The target was a pseudouridine synthase from Gammaproteobacteria.

Target sequence: AGQEMSKTYHAIVRGWREEAGELDYALKVELDKIADKFASQEKEAQDAITLYKPLAKVEVPYSTGKFPTTRYGLMELKPKTGRKHQLRRHMAHLRHPIVGDTTHGDGKHNKLFREEFDAPRLLLHASELRFVHPYTQQEVVIRA

Starting minibinder sequence: QRRRSRRDAIKLLKAMIREFRPPKFEEFIEKLFKVYEKPPGRSHPDDPDIIEKLDEFLNMFFDFLDHDAQ

Co-folded model of the target and the binder:
């Protein structure tokens, strides 16, 4: 039997989402190009499940395109699996890329945060870890 | 009124950014290794099974804090 560990993150994402949900969307393994050249020709997707919950919404008076303002949301993210870049890829898949993500995100929003909000970084942070202690059998909660 | 509302939105977003603080490593270490401080009837702390379990949780915590990997 595996260890149950509940991981919670917060992220600032582009756009607004109204309801909490679960994204069950398998992710392909992102392999080192040289190291995995001959390992497998099949690009197998692995199970990936993320729970998401909108916590707050904001609309700031900066244009990044057609509209004079831009919408951002604060999201609670709980990965149920541990795939590489899972939260970053899942949020991009939902069209809510995490701000500051230079691989899966949107450069216009990353630039806005870098220049106007002094935040030149990935806005994804661990906020809470819960687990059952292996010997006391009591729940341990570590929060930010 | 809309200008004031937009200033409030900027302040709100800045407040959100300031709340991004990770859990403390020291607290995790203290809580995980507390088993060595209360050994009533417990086996030796060097028990390989205990060491393996604690190492497993330590690695999970490091992975949890690796924000770029998520």
């Amino acid at each position: 039997a595996g260890q149950e560990m509940s991981k919670t993150y917060h992220a600032i994402v582009r756009g607004w989402r109204e309801e909490a949900g679960e994204l069950d969307y398998a992710l392909k393994v992102e392999l080192d190009k040289i190291a995995d050249k001959f390992a497998s020709q099949e690009k197998e997707a692995q199970d990936a499940i993320t729970l998401y919950k909108p916590l707050a919404k904001v609309e700031v008076p900066y244009s990044t395109g057609k509209f004079p303002t831009t919408r951002y949301g604060l999201m609670e993210l709980k990965p149920k699996t541990g795939r590489k870049h899972q939260l970053r890829r899942h949020m991009a898949h939902l069209r809510h890329p995490i701000v500051g993500d230079t691989t899966h995100g949107d450069g216009k929003h990353n630039k806005l945060f870098r220049e106007e909000f002094d935040a030149p970084r990935l806005l994804l942070h661990a906020s809470e870890l819960r687990f059952v202690h292996p010997y006391t059998q009591q729940e341990v909660v570590i929060r930010a | 009124q809309r200008r004031r509302s937009r200033r409030d939105a900027i302040k709100l977003l800045k407040a959100m950014i300031r709340e991004f603080r990770p859990p403390k490593f020291e607290e995790f270490i203290e809580k995980l290794f507390k088993v060595y401080e209360k050994p009533p009837g417990r086996s030796h702390p060097d028990d390989p099974d205990i060491i393996e379990k604690l190492d497993e949780f330590l690695n999970m915590f490091f992975d949890f804090l690796d924000h770029d990997a998520q």

All structures and binding outcomes here were computed, and none was measured.

## Step 1: positions 20, 23 and 50

Changing binder phenylalanine 20 to tyrosine, proline 23 to valine and isoleucine 50 to histidine was a predicted loss for binding. Phe20 had sat among target residues including Ile12, Leu74 and Leu123, with Pro23 against target Ala126 and Ala144, and Ile50 against target Tyr135. The variant had no reliable pose, so the cause was unclear, though a hydroxyl might have suited the largely nonpolar site around position 20 poorly. The starting design remained the template.

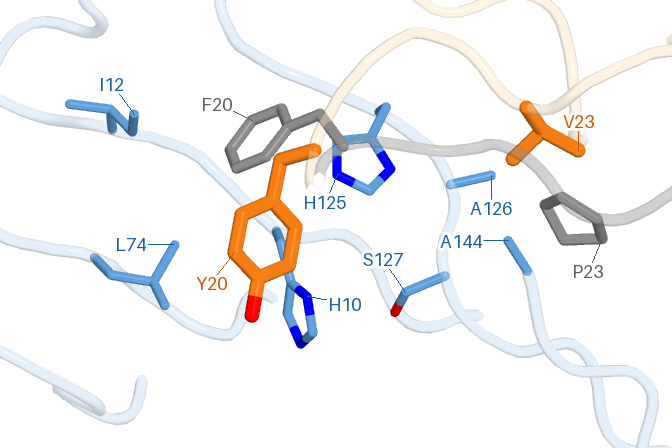
Phenylalanine 20 to tyrosine and proline 23 to valine near target Ile12, Leu74 and Ala126, with old side chains gray, new ones orange and target residues blue. Here and below, any dashes link polar atoms that lie close in one sampled model; the text follows the consensus of the predictions, so the two can differ.

## Step 2: positions 23, 28 and 57

For this binder, proline 23 to valine, phenylalanine 28 to methionine and phenylalanine 57 to leucine together helped predicted binding. Val23 made no lasting contact, and Met28 in helix 2 traded target Leu129, Phe131 and Ile142 for Ala144. In helix 3, Leu57 kept target Phe131 and Pro134 but left Met5. Binder Val35 newly reached target Phe131 and His133, so the smaller side chains may have let helix 2 settle differently. This variant became the template.

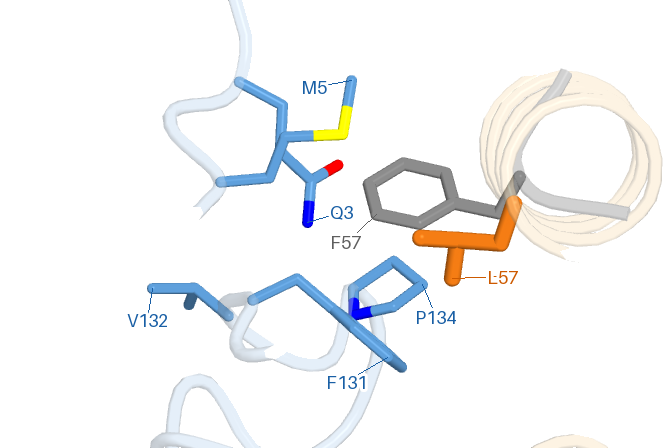
Phenylalanine 57 to leucine beside target Met5, Phe131 and Pro134.

## Step 3: positions 20 and 68

With phenylalanine 20 changed to isoleucine and aspartate 68 to glutamate, binding was likely to be better. Binder loop residue Ile20 kept the ring's neighbors, and Glu68 kept the backbone hydrogen bonds to target His85 and Arg88. The gains came in helix 1, where Leu13 reached target Tyr72 and Met16 reached target Val58 and Gly73. A more compact hydrophobic residue at 20 may have let that helix sit closer. Both edits were carried forward.

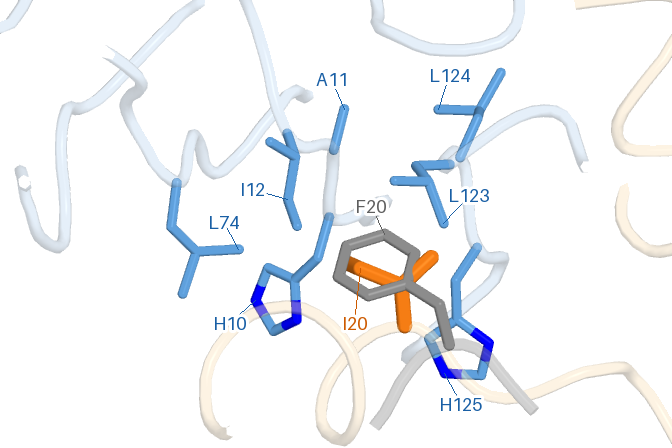
Phenylalanine 20 to isoleucine among target His10, Ile12, Leu74 and Leu123.

## Step 4: positions 9, 61 and 70

The binder bearing alanine 9 to arginine, phenylalanine 61 to glycine and glutamine 70 to asparagine was predicted to stick to the target worse than the template. Arg9 only grazed target Val60, where alanine had packed, while Asn70 preserved the tail's contacts. Gly61 gave up the packing on target Leu129 and, being a poor helix former, may also have loosened helix 3. The edits were dropped.

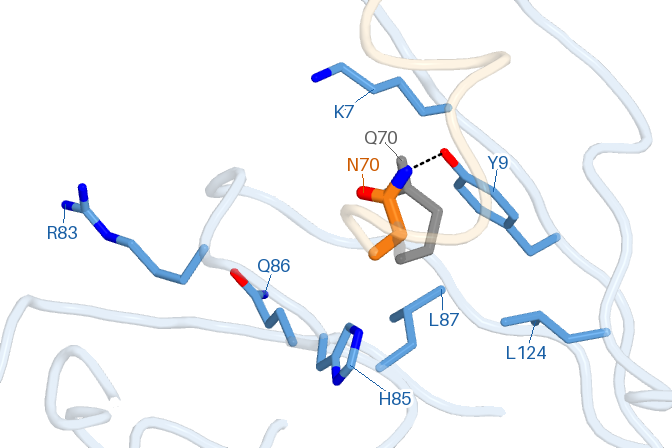
Glutamine 70 to asparagine near target Tyr9, Gln86 and Leu87.

## Step 5: positions 1 and 69

Changing glutamine 1 to methionine and alanine 69 to serine was binding-neutral in the prediction. Binder position 1 made no lasting contact either way, and position 69 bonded to target His85 through its backbone, which serine could do equally well. Binder Glu68 gained a salt bridge to target Arg88, while binder Glu56 lost its hydrogen bond to target Gln3. The template stayed.

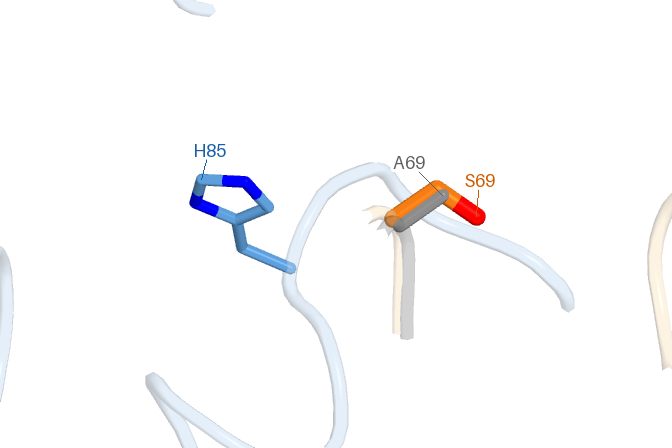
Alanine 69 to serine beside target His85.

## Step 6: positions 35, 56 and 70

For this binder, valine 35 to glycine, glutamate 56 to aspartate and glutamine 70 to tryptophan left predicted binding about level. Gly35 lost target Phe131, His133 and Val140, and the shorter Asp56 no longer reached target Gln3. Trp70 kept the tail's hydrogen bonds and spread onto more of the target, including Lys7, Pro79 and Thr81. Gains and losses may have canceled, and the template was unchanged.

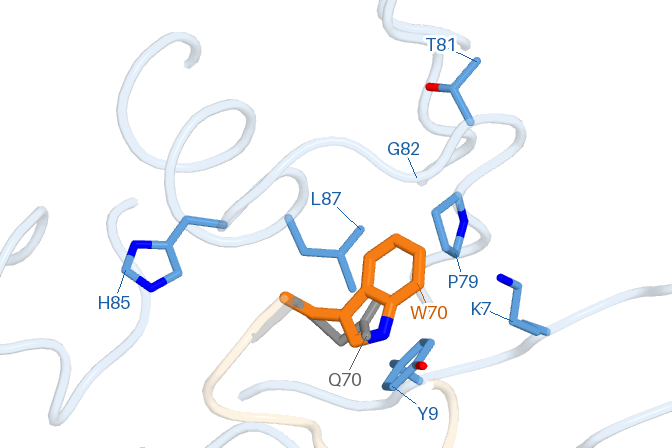
Glutamine 70 to tryptophan among target Lys7, Tyr9, Pro79 and Leu87.

## Step 7: positions 60, 67 and 69

With methionine 60 changed to tryptophan, histidine 67 to asparagine and alanine 69 to tyrosine, binding was likely to be much poorer. Trp60 kept target Met5 and exchanged Gln3 for Lys7 and Leu129. Asn67 touched target Leu124 but lost the hydrogen bond to its backbone, and Tyr69 lost the backbone bond to target His85. A loosened binder tail was a plausible cause, and none of the edits was kept.

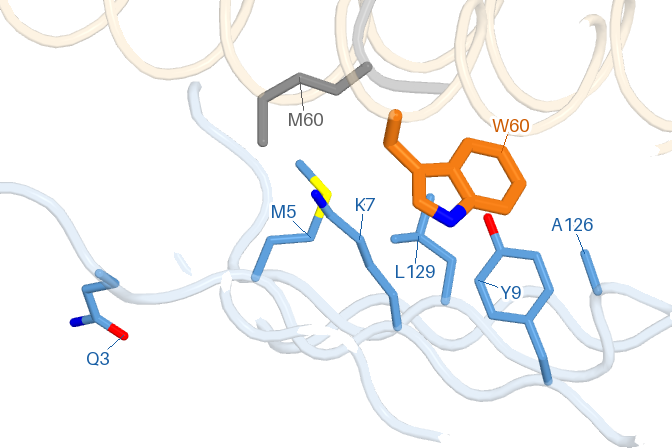
Methionine 60 to tryptophan near target Met5, Lys7 and Leu129.

## Step 8: positions 14, 16 and 32

The binder bearing lysine 14 to arginine, methionine 16 to leucine and leucine 32 to phenylalanine was expected to stick better than the template. Arg14 stayed on target Phe117 and added a hydrogen bond to the backbone of target Glu116. Leu32 had only brushed target Ile142, whereas Phe32 packed on it and on Phe131, apparently filling out a hydrophobic patch. Leu16 kept only target Leu74 from methionine's wider reach. This variant became the template.

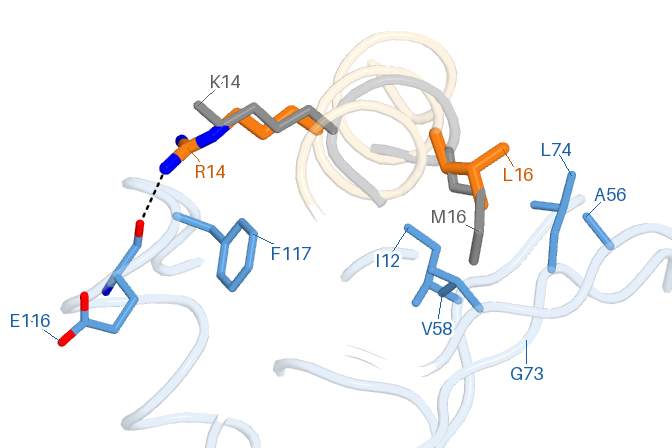
Methionine 16 to leucine and lysine 14 to arginine near target Leu74, Glu116 and Phe117.

## Step 9: positions 6, 35 and 64

Changing arginine 6 to leucine, valine 35 to histidine and phenylalanine 64 to threonine was a computed loss for binding. Leu6 still lay on target Pro61, and His35 kept valine's contacts. At the end of helix 3, Thr64 held target Lys7, Tyr9 and Leu129 but lost Ala126 and Glu128. It was probably too small to cover the strand surface as the ring had. The template stood.

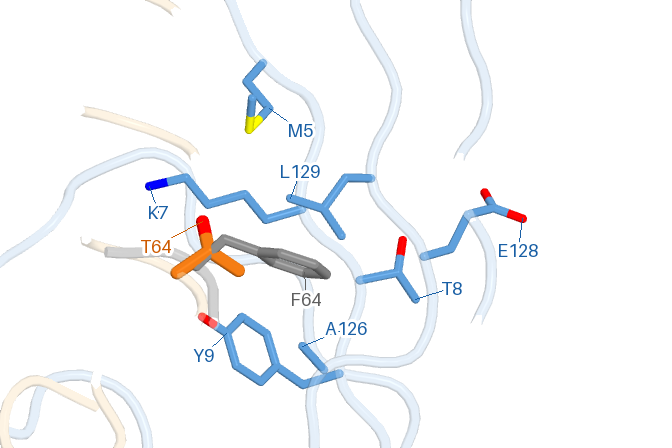
Phenylalanine 64 to threonine among target Lys7, Tyr9, Ala126 and Leu129.

## Step 10: positions 6, 32 and 39

For this binder, arginine 6 to glutamine, phenylalanine 32 to aspartate and proline 39 to aspartate severely hindered predicted binding. The original residues had rested on target Pro61, on Phe131 and Ile142, and on Tyr135, respectively. No dependable pose emerged, but a carboxylate at 32 would have been costly to bury against those nonpolar side chains. The edits were discarded.

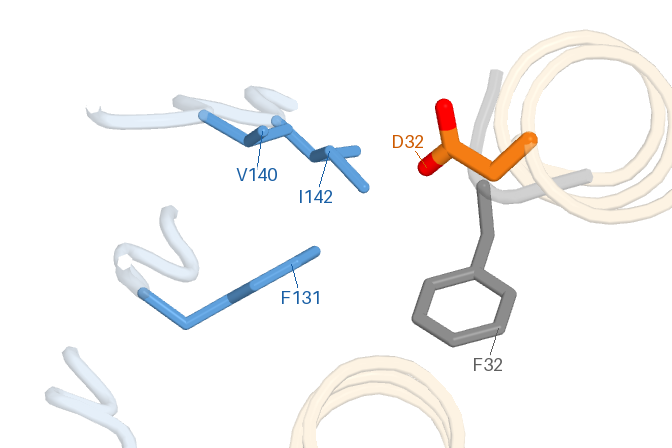
Phenylalanine 32 to aspartate near target Phe131, Val140 and Ile142, with the variant laid onto the template's pose.

## Step 11: positions 9, 35, 50 and 53

With alanine 9 changed to glycine, valine 35 to alanine, isoleucine 50 to tyrosine and lysine 53 to isoleucine, binding was likely to be better. Position 9 remained marginal, Tyr50 stayed on target Tyr135, and Ile53 kept target Pro134 but left Gln3. Ala35 lost valine's backbone bond to target His133 and only skimmed Val140. Its binder neighbor Tyr36 newly packed on target Phe131 and His133, perhaps because the smaller residue made room. All four edits entered the template.

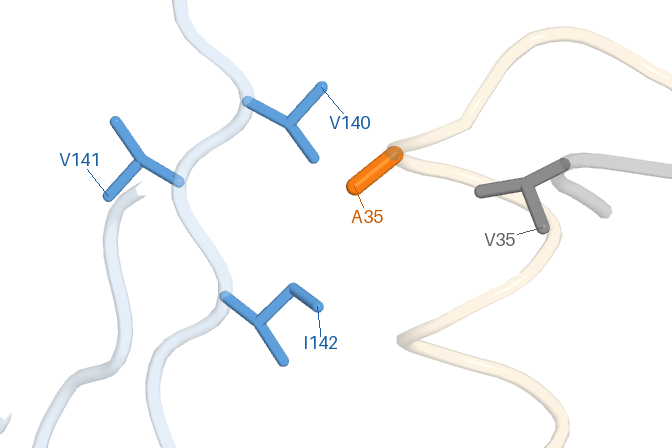
Valine 35 to alanine near target Val140, Val141 and Ile142, with the old binder laid onto the new pose.

## Step 12: positions 20, 61 and 64

The binder bearing isoleucine 20 to methionine, phenylalanine 61 to histidine and phenylalanine 64 to tyrosine was predicted to stick far worse than the template. Met20 kept isoleucine's contacts, but the pose shifted. His61 lost target Leu129 and Ile142, and Tyr64 left the site around target Tyr9 to hover near Arg121, Leu122 and Leu124. More polar rings seemed ill suited to this face of helix 3. The template was retained.

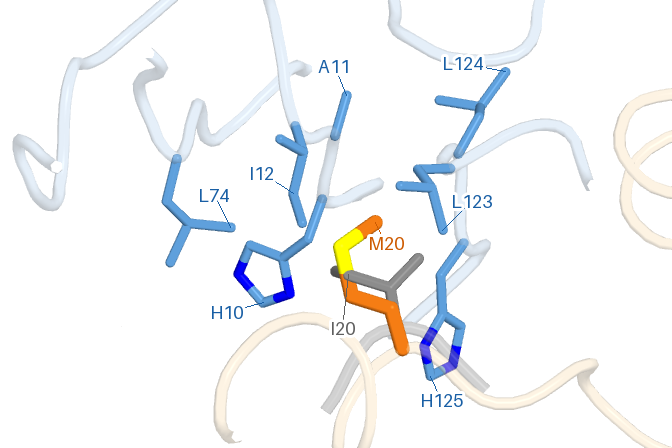
Isoleucine 20 to methionine among target His10, Ile12, Leu123 and His125.

## Step 13: positions 17, 20, 21 and 50

Changing isoleucine 17 to arginine, isoleucine 20 to valine, arginine 21 to histidine and tyrosine 50 to methionine was a large predicted loss for binding. No trustworthy pose showed what became of the contacts of Ile20, of Arg21 with target His125, or of Tyr50 with target Tyr135. Ile17 had nestled against target Phe113, Phe117, Ala119 and Leu123, so a charge there was a reasonable suspect. Nothing was carried forward.

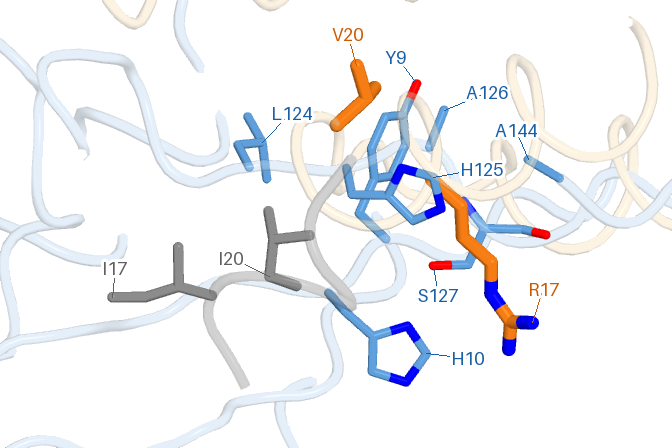
Isoleucine 20 to valine and isoleucine 17 to arginine, with target His10, Leu124 and His125 drawn and the variant laid onto the template's pose.

## Step 14: positions 6, 36, 64 and 67

For this binder, arginine 6 to phenylalanine, tyrosine 36 to valine, phenylalanine 64 to aspartate and histidine 67 to leucine strongly hindered modeled binding. Phe6 added target Glu59 and Thr69, but Val36 lost target His133 and Pro134. Asp64 formed a salt bridge with target Lys7 while giving up Ala126, Glu128 and Leu129. Leu67 abandoned the hydrogen bonds to target Leu124 and Ala126 and moved toward His85. The new contacts apparently could not replace the old, and the template stayed.

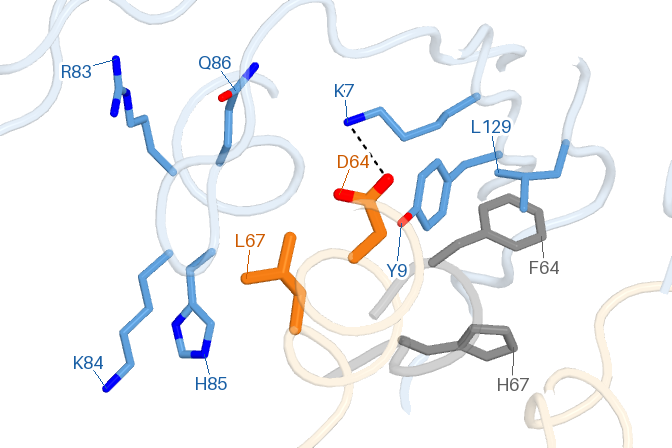
Phenylalanine 64 to aspartate and histidine 67 to leucine near target Lys7, Tyr9, Lys84 and His85.

## Step 15: positions 12, 32, 60 and 64

With leucine 12 changed to phenylalanine, phenylalanine 32 to arginine, methionine 60 to leucine and phenylalanine 64 to leucine, binding was likely to be far poorer. Leu12 had touched target Val58, and Met60 target Gln3 and Met5. The variant could not be placed reliably, leaving the cause open, though it again put a charge at 32 and removed the ring at 64. The edits were dropped.

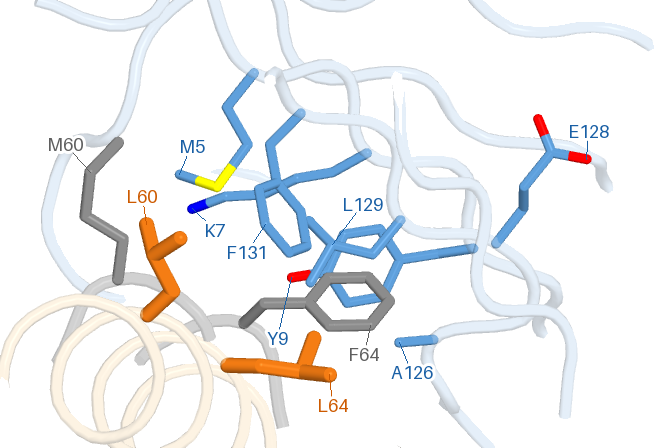
Phenylalanine 64 to leucine and methionine 60 to leucine near target Met5, Tyr9 and Leu129, with the variant laid onto the template's pose.

## Step 16: positions 19 and 60

The binder bearing glutamate 19 to tyrosine and methionine 60 to glutamine was expected to stick about as well as the template. Glu19 had scarcely reached target His125, whereas Tyr19 packed on and hydrogen-bonded to both His125 and His10. Gln60 kept target Met5 but lost Gln3. The added contacts brought no clear net benefit, and the template was kept.

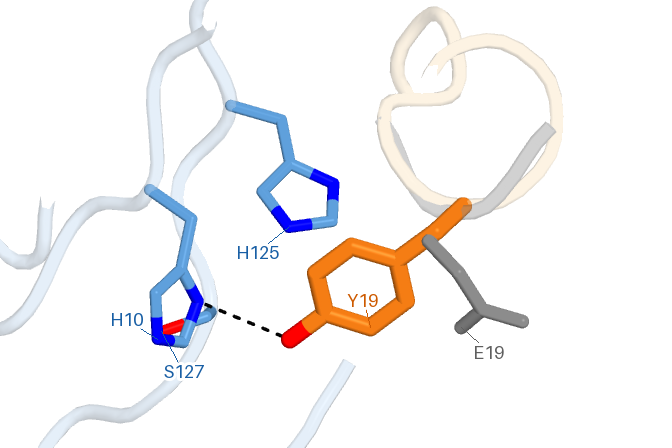
Glutamate 19 to tyrosine beside target His10, His125 and Ser127.

## Step 17: positions 36, 64 and 68

Changing tyrosine 36 to phenylalanine, phenylalanine 64 to lysine and glutamate 68 to tyrosine was a large computed loss for binding. The pose moved, and Phe36 kept its packing but lost the backbone bond to target His133. Lys64 touched only target Lys7, a like charge. Tyr68 lost the salt bridge to target Arg88 and the backbone bonds to His85 and Arg88. The end of helix 3 and the tail seemed to have lost their hold together, and the edits were discarded.

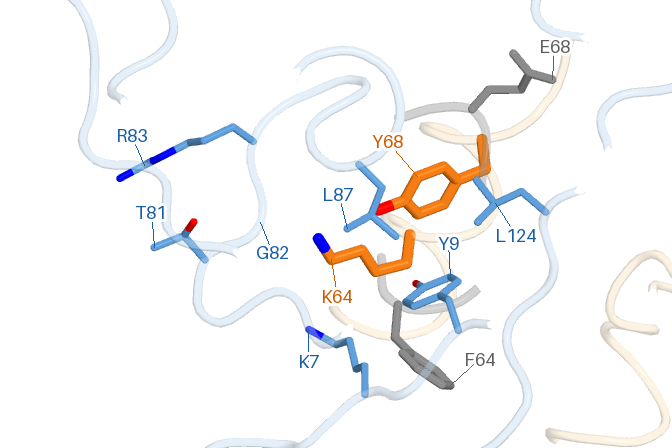
Phenylalanine 64 to lysine and glutamate 68 to tyrosine near target Lys7, Tyr9 and Leu124, with the old binder laid onto the new pose.

## What the predictions favored

The best design came from step 11 and carried the edits of steps 2, 3, 8 and 11. It was predicted to bind far better than the starting design, with a confidently modeled interface.

Final sequence: QRRRSRRDGIKLLRALIREIRPVKFEEMIEKFFKAYEKPPGRSHPDDPDYIEILDELLNMFFDFLDHEAQ

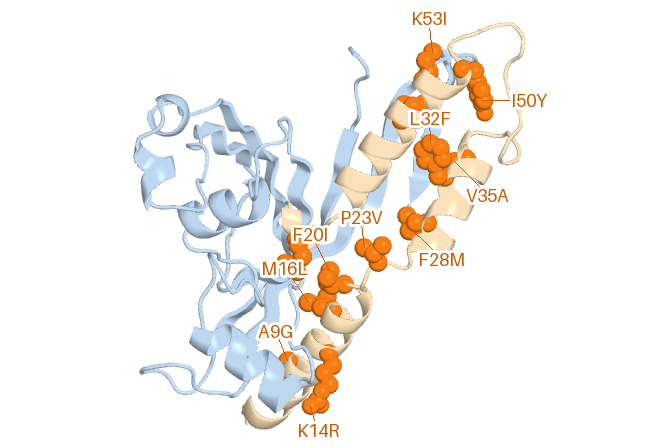
The final complex, with the target pale blue, the binder pale orange and side chains that differ from the start shown as orange spheres.

Every step combined edits, so preferences at single positions remained inferences. The predictions favored hydrophobic binder residues at 13, 17 and 20, covering target Ile12, Phe113, Phe117 and Leu123. Isoleucine appeared in the best design at 20, while variants with tyrosine, methionine or valine there fared worse. Arg14 added a hydrogen bond at this patch's edge.

Around target Phe131 to Tyr135 and Ile142, the predictions favored aromatic binder residues at 32, 36 and 50, alanine at 35 and aliphatic side chains at 53 and 57. They also favored Phe61 and Phe64 over target Leu129, with Phe64 reaching Tyr9; every variant that replaced either ring fared worse. In the binder's tail, His67 bonded to the target backbone, an acidic residue at 68 suited target Arg88, and a small residue at 69 preserved the bond to target His85. Position 70 held its backbone bonds with varied side chains.

The changes to avoid, going by the predictions, were charge at binder positions 17, 32 or 64, loss of the ring at 61 or 64, and edits that broke the tail's hydrogen bonds to the target.